The binder covers a surface of a phage tail tube protein from Abiotrophia defectiva that combines exposed strands, neighbouring loops and the start of the chain, with hydrophobic patches set among charged side chains. The binder is a largely helical miniprotein of 82 residues.

Target sequence: MRNKNAKRKHFIADRTKTVDTVDKVSEWLALGKDITSMENDMDEKTESYSDYAGDGTEHDEIIGVTPKWKGSGKLNRDDKAQALIEAKEYAIGEERKIFHKYVDSDGKTERAGLATLTDIKIAGGDASEYEEIEFTISHDEVPKKKTVTPAVSPVPGG

Starting binder: SEREERLSRLLRRMAEYLEENREELKEDYREYKRTGKGFSPAAILLDFLQSSGEFRLTRKELRALREAQRRFFERIEEEDNQ

Modelled complex:
């Protein structure tokens, strides 16, 4: 079964002085309730040029490919993940850093890492529409892959 | 060269990925074309790269993978128009 973005589950956590690596995150805040769209795109990062003594060819340019997730949905002020996003609306630089985790649609693979929140829009819309939230989560580096043991299933005889 | 061998392996794995998922990718691509949402070509390529573990690419490699994907979806469109 192939992974689909619509079935992936997303979680965020704040990056702080004491929780400064993804391995230290103890509470993940779900982006599930009123977030109706999480669209995946590639972000390209030039990491280095591999220029061997003047060969200078463009195929020596190394591109790092990282996930970028554009999220949108209905604003829900009681949602803890949305509250974290809203708190970052005017944050600058390092204050925009978060940790982001996504679980593939089969529930077996997690990918988590340091990311940056950008393009935060807390819009009221027109008077006839629900308030909306928009944001972008751009991974700073390739997220760490981890195989997730599914929730404990009954094992016959065991 | 080592780089050319790596590119050949990437393209073979990409072709296998696309063919193994052909029917689901056709559905995803048609939905994306109709709505502009869902599982976009960029998301599909990223899914391949994540499954293969290849995140550091030369610009030539990335262009070749994008081209292979583009030709795959062009063929799907041609089949739909027959």
């Amino acid at each position: 079964m192939r992974n689909k973005n619509a079935k992936r589950k997303h979680f965020i956590a704040d990056r702080t002085k004491t929780v400064d690596t993804v391995d230290k995150v103890s509470e993940w805040l779900a982006l599930g309730k009123d977030i109706t769209s999480m669209e995946n795109d590639m972000d390209e990062k030039t990491e280095s040029y591999s220029d061997y003594a003047g060969d200078g060819t463009e195929h020596d340019e190394i591109i790092g490919v990282t996930p970028k997730w554009k999220g949108s949905g209905k604003l829900n002020r009681d949602d803890k993940a949305q509250a974290l996003i809203e708190a970052k609306e005017y944050a600058i630089g390092e204050e925009r850093k978060i940790f982001h985790k996504y679980v593939d649609s089969d529930g077996k693979t997690e990918r988590a890492g340091l990311a940056t929140l950008t393009d935060i829009k807390i819009a009221g819309g027109d008077a006839s529409e629900y308030e909306e939230i928009e944001f972008t989560i751009s991974h700073d580096e390739v997220p760490k892959k981890k195989t997730v043991t599914p929730a404990v299933s009954p094992v016959p005889g065991g | 060269s080592e780089r050319e061998e790596r590119l050949s392996r990437l393209l073979r794995r990409m072709a296998e990925y696309l063919e193994e998922n052909r029917e689901e990718l056709k559905e995803d691509y048609r939905e994306y074309k109709r709505t502009g949402k869902g599982f976009s070509p960029a998301a599909i390529l990223l899914d391949f790269l994540q499954s293969s573990g290849e995140f550091r690419l030369t610009r030539k490699e990335l262009r070749a993978l994008r081209e292979a994907q583009r030709r795959f979806f062009e063929r799907i469109e041609e089949e739909d128009n027959q």

All structures and binding effects here are computed, and only experiments could confirm them. Each variant is built on the baseline, the best design so far, and compared with it.

## Variant 1: the loop after helix 2

What does Phe55Ser do to the binder?

Prediction: It underperforms in silico, and no reliable pose emerges. Phe55 lies against target Val142 and pairs its backbone with target Val65. Serine could keep that backbone bond, so the lost hydrophobic ring is the likelier cause.

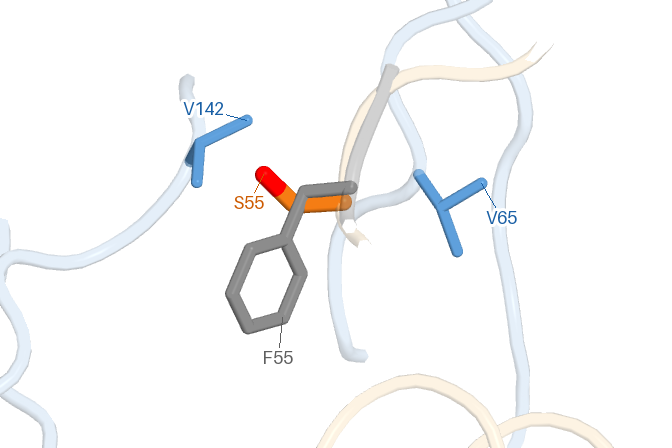
Phe55Ser near target Val65 and Val142, with the old side chain gray, the new one orange and target residues blue. Here and below, any dashes link polar atoms that lie close in one sampled model; the description keeps to bonds found in a majority of the models.

## Variant 2: helices and strand

How does Asn21Asp + Leu57Trp + Arg59Glu fare?

Prediction: It underperforms badly in silico, without a dependable pose. In the baseline, Asn21 touches target Arg2, Leu57 pairs backbones with target Ile63, and Arg59 forms a salt bridge with target Glu61. Glu59 could repel that glutamate and tryptophan could crowd the strand, but neither effect is isolated.

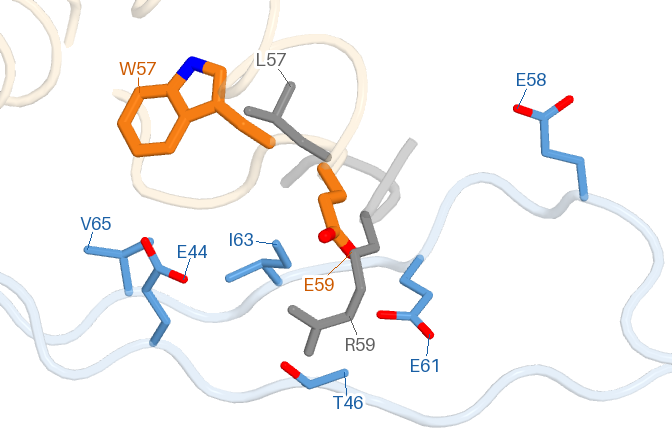
Arg59Glu and Leu57Trp near target Glu44, Glu61, Ile63 and Val65.

## Variant 3: the loop before helix 2

What follows from Gly38Leu?

Prediction: The variant underperforms by a wide margin in silico, and its placement is uncertain. Gly38 only grazes target Asn5, so lost contact explains little. In this starting design, the loop may need glycine's flexibility or small size.

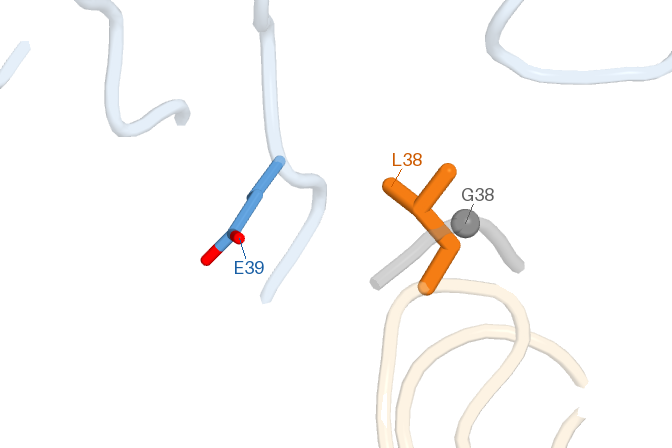
Gly38Leu near target Glu39.

## Variant 4: along helix 2

What about Ile44Val + Gln50Met + Ser52Ile?

Prediction: The combination outperforms in silico and becomes the baseline. Gln50 hydrogen-bonds to target Tyr102; Met50 gives that up, still rests against target Arg111 and adds a backbone hydrogen bond to it. Methionine may suit arginine's hydrocarbon stem. Binder positions 44 and 52 make no lasting target contact, yet could share the credit.

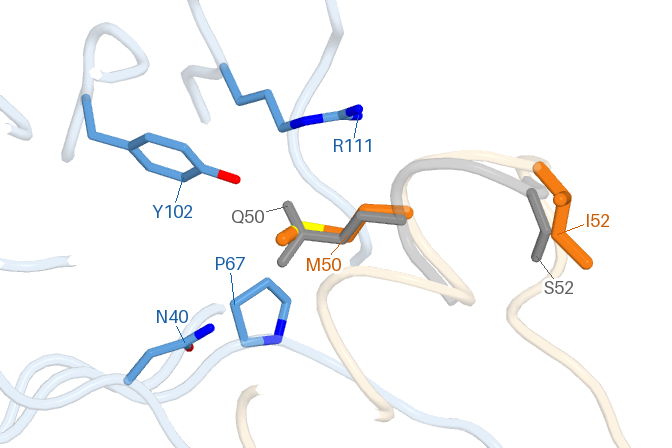
Gln50Met and Ser52Ile near target Asn40, Pro67, Tyr102 and Arg111.

## Variant 5: helices 2 and 3

Where does Ala43Gly + Arg66Lys lead?

Prediction: This pair outperforms in silico, and both substitutions are kept. Ala43 leans on target Asn40, whereas Gly43 hydrogen-bonds to it through the backbone, perhaps because losing the methyl allows a closer approach. Lys66 preserves arginine's salt bridge to target Glu44, and binder Leu62 gains contact with target Ile63. The two contributions cannot be separated.

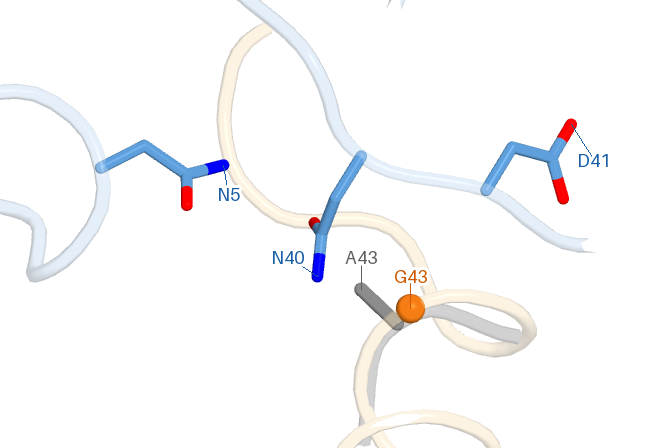
Ala43Gly near target Asn5, Asn40 and Asp41.

## Variant 6: helix, loop and strand

How does the binder respond to Glu31Lys + Phe39Leu + Arg56Glu?

Prediction: In silico, it underperforms severely. Arg56 forms a salt bridge with target Glu47 and lies against target Ile62; Glu56 loses the bridge and only brushes target Ile62 and Ile63. Position 39 touches the target lightly before and after, and position 31 has no stable contact. The charge reversal at 56 is therefore the leading suspect, though untested alone.

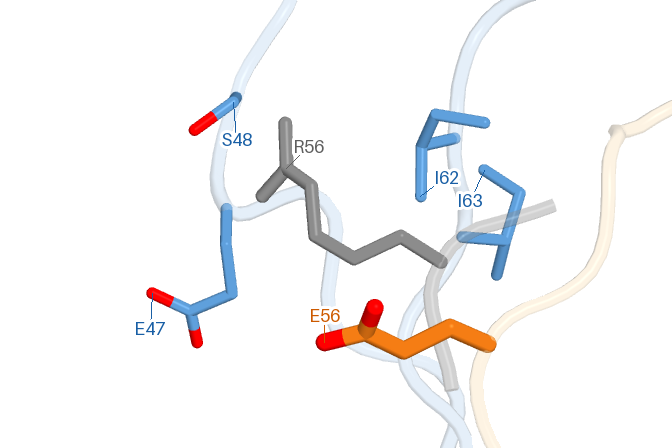
Arg56Glu near target Glu47, Ser48, Ile62 and Ile63.

## Variant 7: late in helix 2

Does Ser51Asp matter?

Prediction: It outperforms in silico and joins the baseline. Ser51 has no persistent target contact, while Asp51 just reaches target Arg111. Attraction between opposite charges is plausible, although no salt bridge appears.

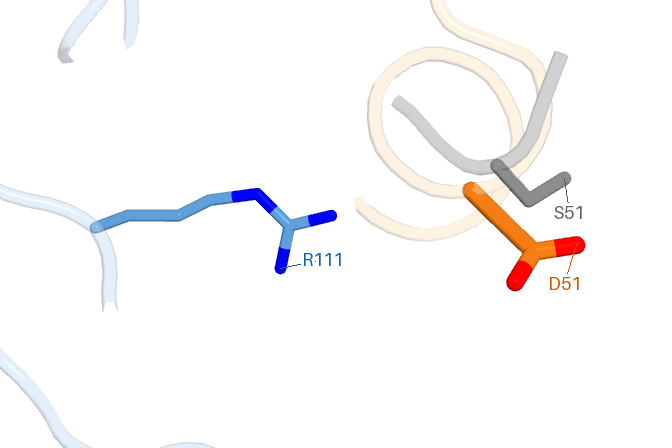
Ser51Asp near target Arg111.

## Variant 8: across the helices

What comes of Glu24Pro + Leu45Tyr + Arg59Tyr?

Prediction: The trio underperforms heavily in silico and yields no trustworthy pose. In the baseline, Glu24 skims target Lys4, Leu45 sits against target Met42, and Arg59 engages target Asp60, Glu61 and Ile63. Proline may disrupt helix 1, Tyr45 may be too bulky, and Tyr59 cannot form the salt bridge to Glu61. Any of these could be responsible.

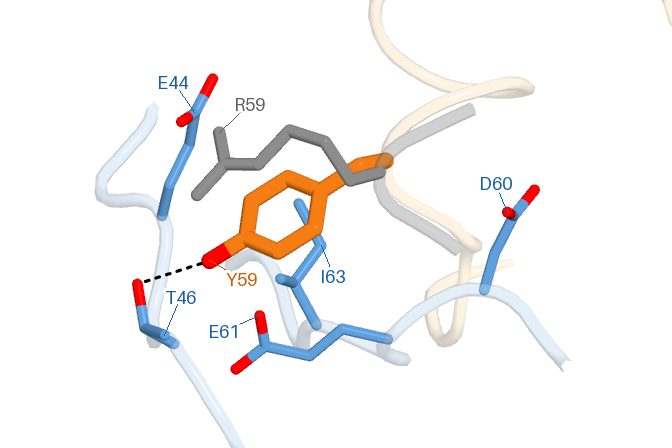
Arg59Tyr near target Glu44, Thr46, Asp60, Glu61 and Ile63.

## Variant 9: within helix 2

What is the effect of Leu45Ile?

Prediction: It roughly matches the baseline in silico, so leucine stays. Both side chains rest on target Met42, suggesting that this hydrophobic contact accepts either shape.

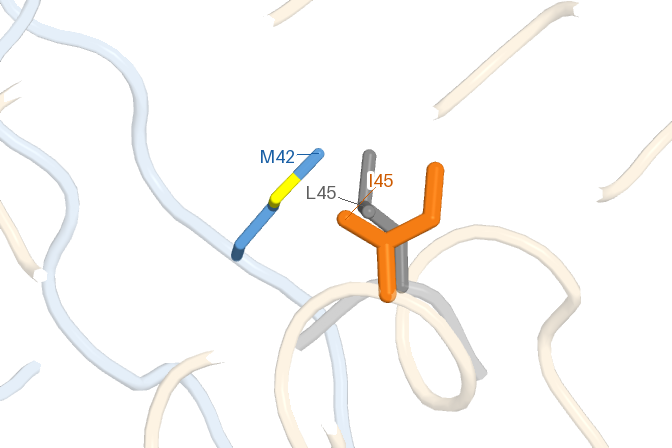
Leu45Ile near target Met42.

## Variant 10: the strand

How does Thr58Ser compare?

Prediction: The two are about level in silico, and threonine remains. Thr58 lies against target Asp60, while Ser58 hydrogen-bonds to it. The new bond may simply offset the lost packing.

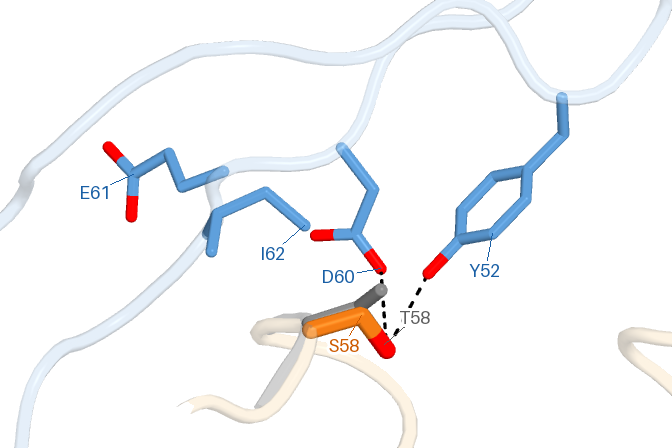
Thr58Ser near target Tyr52, Asp60, Glu61 and Ile62.

## Variant 11: early in helix 2

What happens with Pro41Trp?

Prediction: Tryptophan outperforms proline in silico and is carried forward. Neither holds a steady target contact. Elsewhere, binder Asp28 gains a salt bridge with target Arg2 and a hydrogen bond to the backbone of target Asn3, while binder Gly38 loses its bond to target Glu39. The benefit seems indirect, perhaps arising from a reshaped start to helix 2.

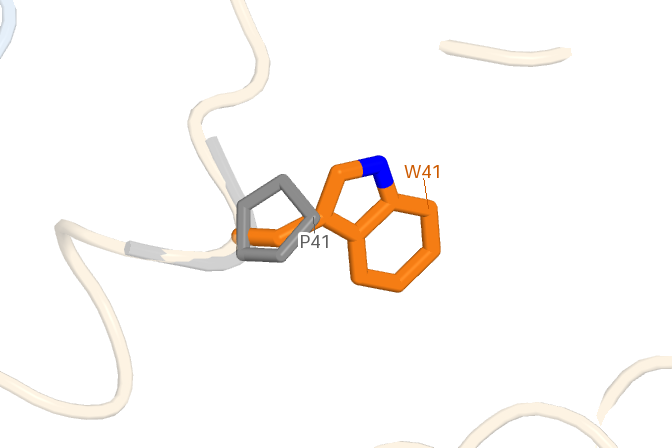
Pro41Trp, with no target residue close enough to draw.

## Variant 12: the loop before helix 2

What does Gly38Leu do on the present baseline?

Prediction: It performs about equally in silico and is not adopted. Gly38 now pairs backbones with target Arg2. Leu38 loses that bond, but binder Gly43 gains one to Arg2, possibly compensating. The contrast with variant 3 suggests that a substitution's cost depends on the surrounding design.

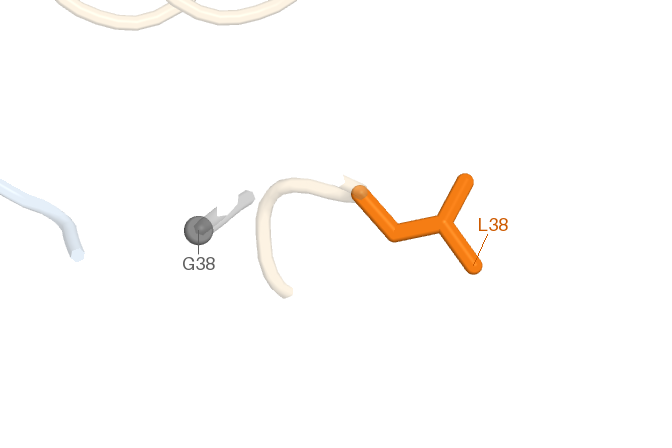
Gly38Leu, with the old binder laid onto the new pose and no target residue close enough to draw.

## Variant 13: within helix 3

Does Gln69Ala make a difference?

Prediction: Alanine underperforms in silico. Neither residue contacts the target consistently. Binder Arg3 loses its salt bridge to target Asp60, and binder Glu24 releases target Asn3 and Lys4, although binder Asp47 gains a bridge to Lys4. The local contacts do not explain these shifts.

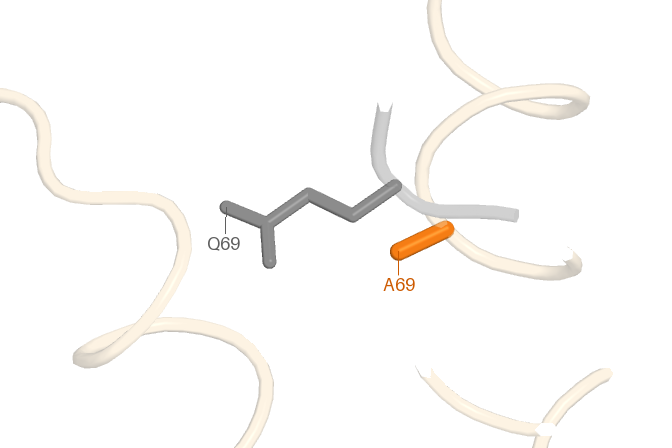
Gln69Ala, with no target residue close enough to draw.

## Variant 14: loop and helix 3

How does Gly38Asn + Lys66Leu turn out?

Prediction: In silico, the pair underperforms. Asn38 trades glycine's bond to target Arg2 for hydrogen bonds with target Asn3, Asn5, Met38 and Glu39. Leu66 loses the salt bridge to target Glu44, and binder Glu24 again releases target Asn3 and Lys4. These losses may outweigh the new bonds, but neither substitution is tested alone.

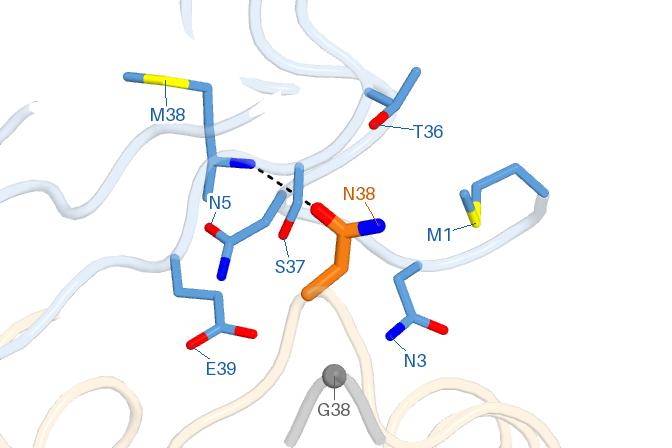
Gly38Asn near target Asn3, Asn5, Met38 and Glu39.

## Variant 15: early in helix 1

What does Arg3His bring to the binder?

Prediction: Little changes in silico, so arginine is retained. The salt bridge from Arg3 to target Asp60 gives way to His3 resting on target Tyr52, while binder Lys60 gains a backbone hydrogen bond to Asp60. That bridge appears replaceable.

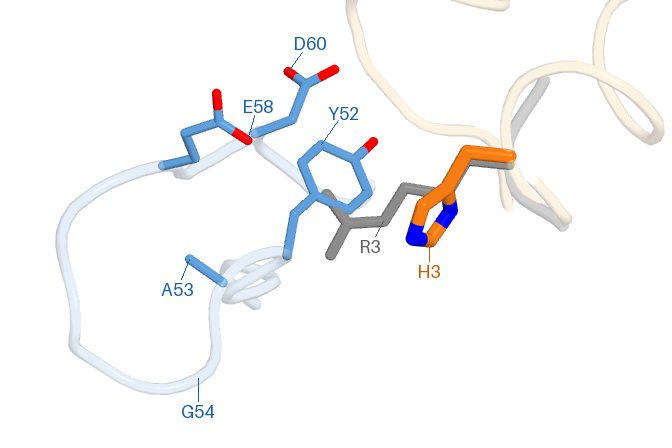
Arg3His near target Tyr52, Glu58 and Asp60.

## Variant 16: along helix 2

What if Gly43Ala + Met50Gln restores two starting residues?

Prediction: The variant underperforms sharply in silico. Ala43 touches target Asn40 but loses glycine's backbone bond. Met50 nestles against target Pro67, Arg111 and Pro143; Gln50 hydrogen-bonds to target Tyr102 and Arg111 but leaves both prolines. Helix 1 also loses contacts with the start of the target chain. This supports Gly43 and Met50 as a pair, without showing which matters more.

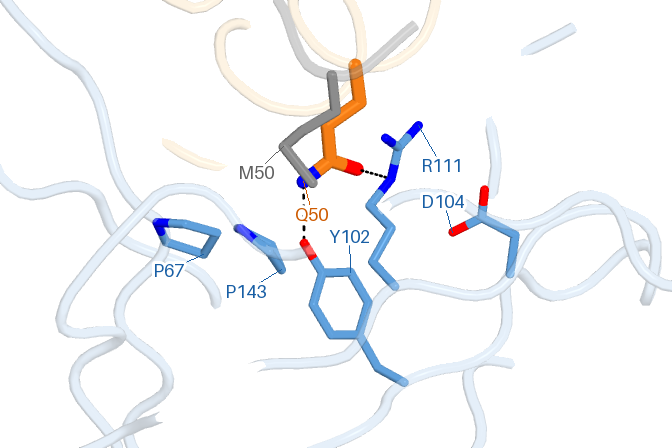
Met50Gln near target Pro67, Tyr102, Arg111 and Pro143.

## What the target wants

The best design is variant 11, carrying Pro41Trp + Ala43Gly + Ile44Val + Gln50Met + Ser51Asp + Ser52Ile + Arg66Lys. It far outperforms the start in silico, with a confidently predicted interface.

Final binder: SEREERLSRLLRRMAEYLEENREELKEDYREYKRTGKGFSWAGVLLDFLMDIGEFRLTRKELRALKEAQRRFFERIEEEDNQ

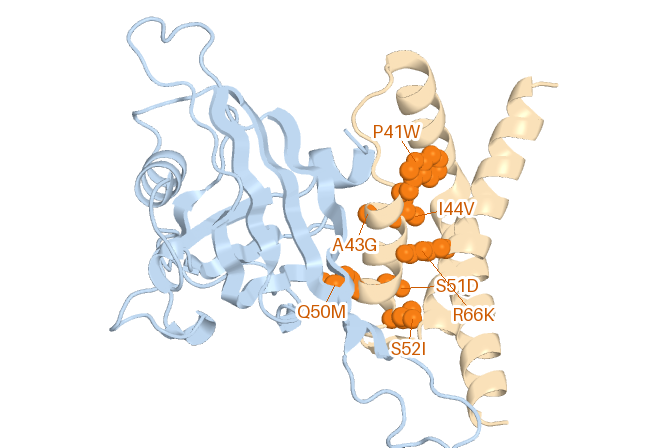
The final complex, with the target pale blue, the binder pale orange and side chains that differ from the start as orange spheres.

The predictions favor a hydrophobic centre: binder Leu45 (or isoleucine) and Leu46 on target Met42, Leu49 on target Val65, Met50 against target Pro67, Arg111 and Pro143, and Phe55 on target Val142. Beside it, the backbones of binder residues 55, 57 and 59 pair with target Val65, Ile63 and Glu61.

Around that centre, they favor complementary charges. Binder Arg56, Arg59 and Lys66 meet target Glu47, Glu61 and Glu44, while binder Asp28, Asp47 and Asp51 face target Arg2, Arg8 and Arg111. Glycine at binder position 43 leaves room near target Asn40, and Trp41 and Gln69 seem to help indirectly. Several of these preferences rest on grouped substitutions or on modelled contacts alone.

The predictions argue against shrinking Phe55 to serine, removing positive charge at binder positions 56, 59 or 66, and restoring Ala43 and Gln50 together. Glycine remains the safest choice at binder position 38, and extra hydrogen bonds alone do not guarantee better predicted binding.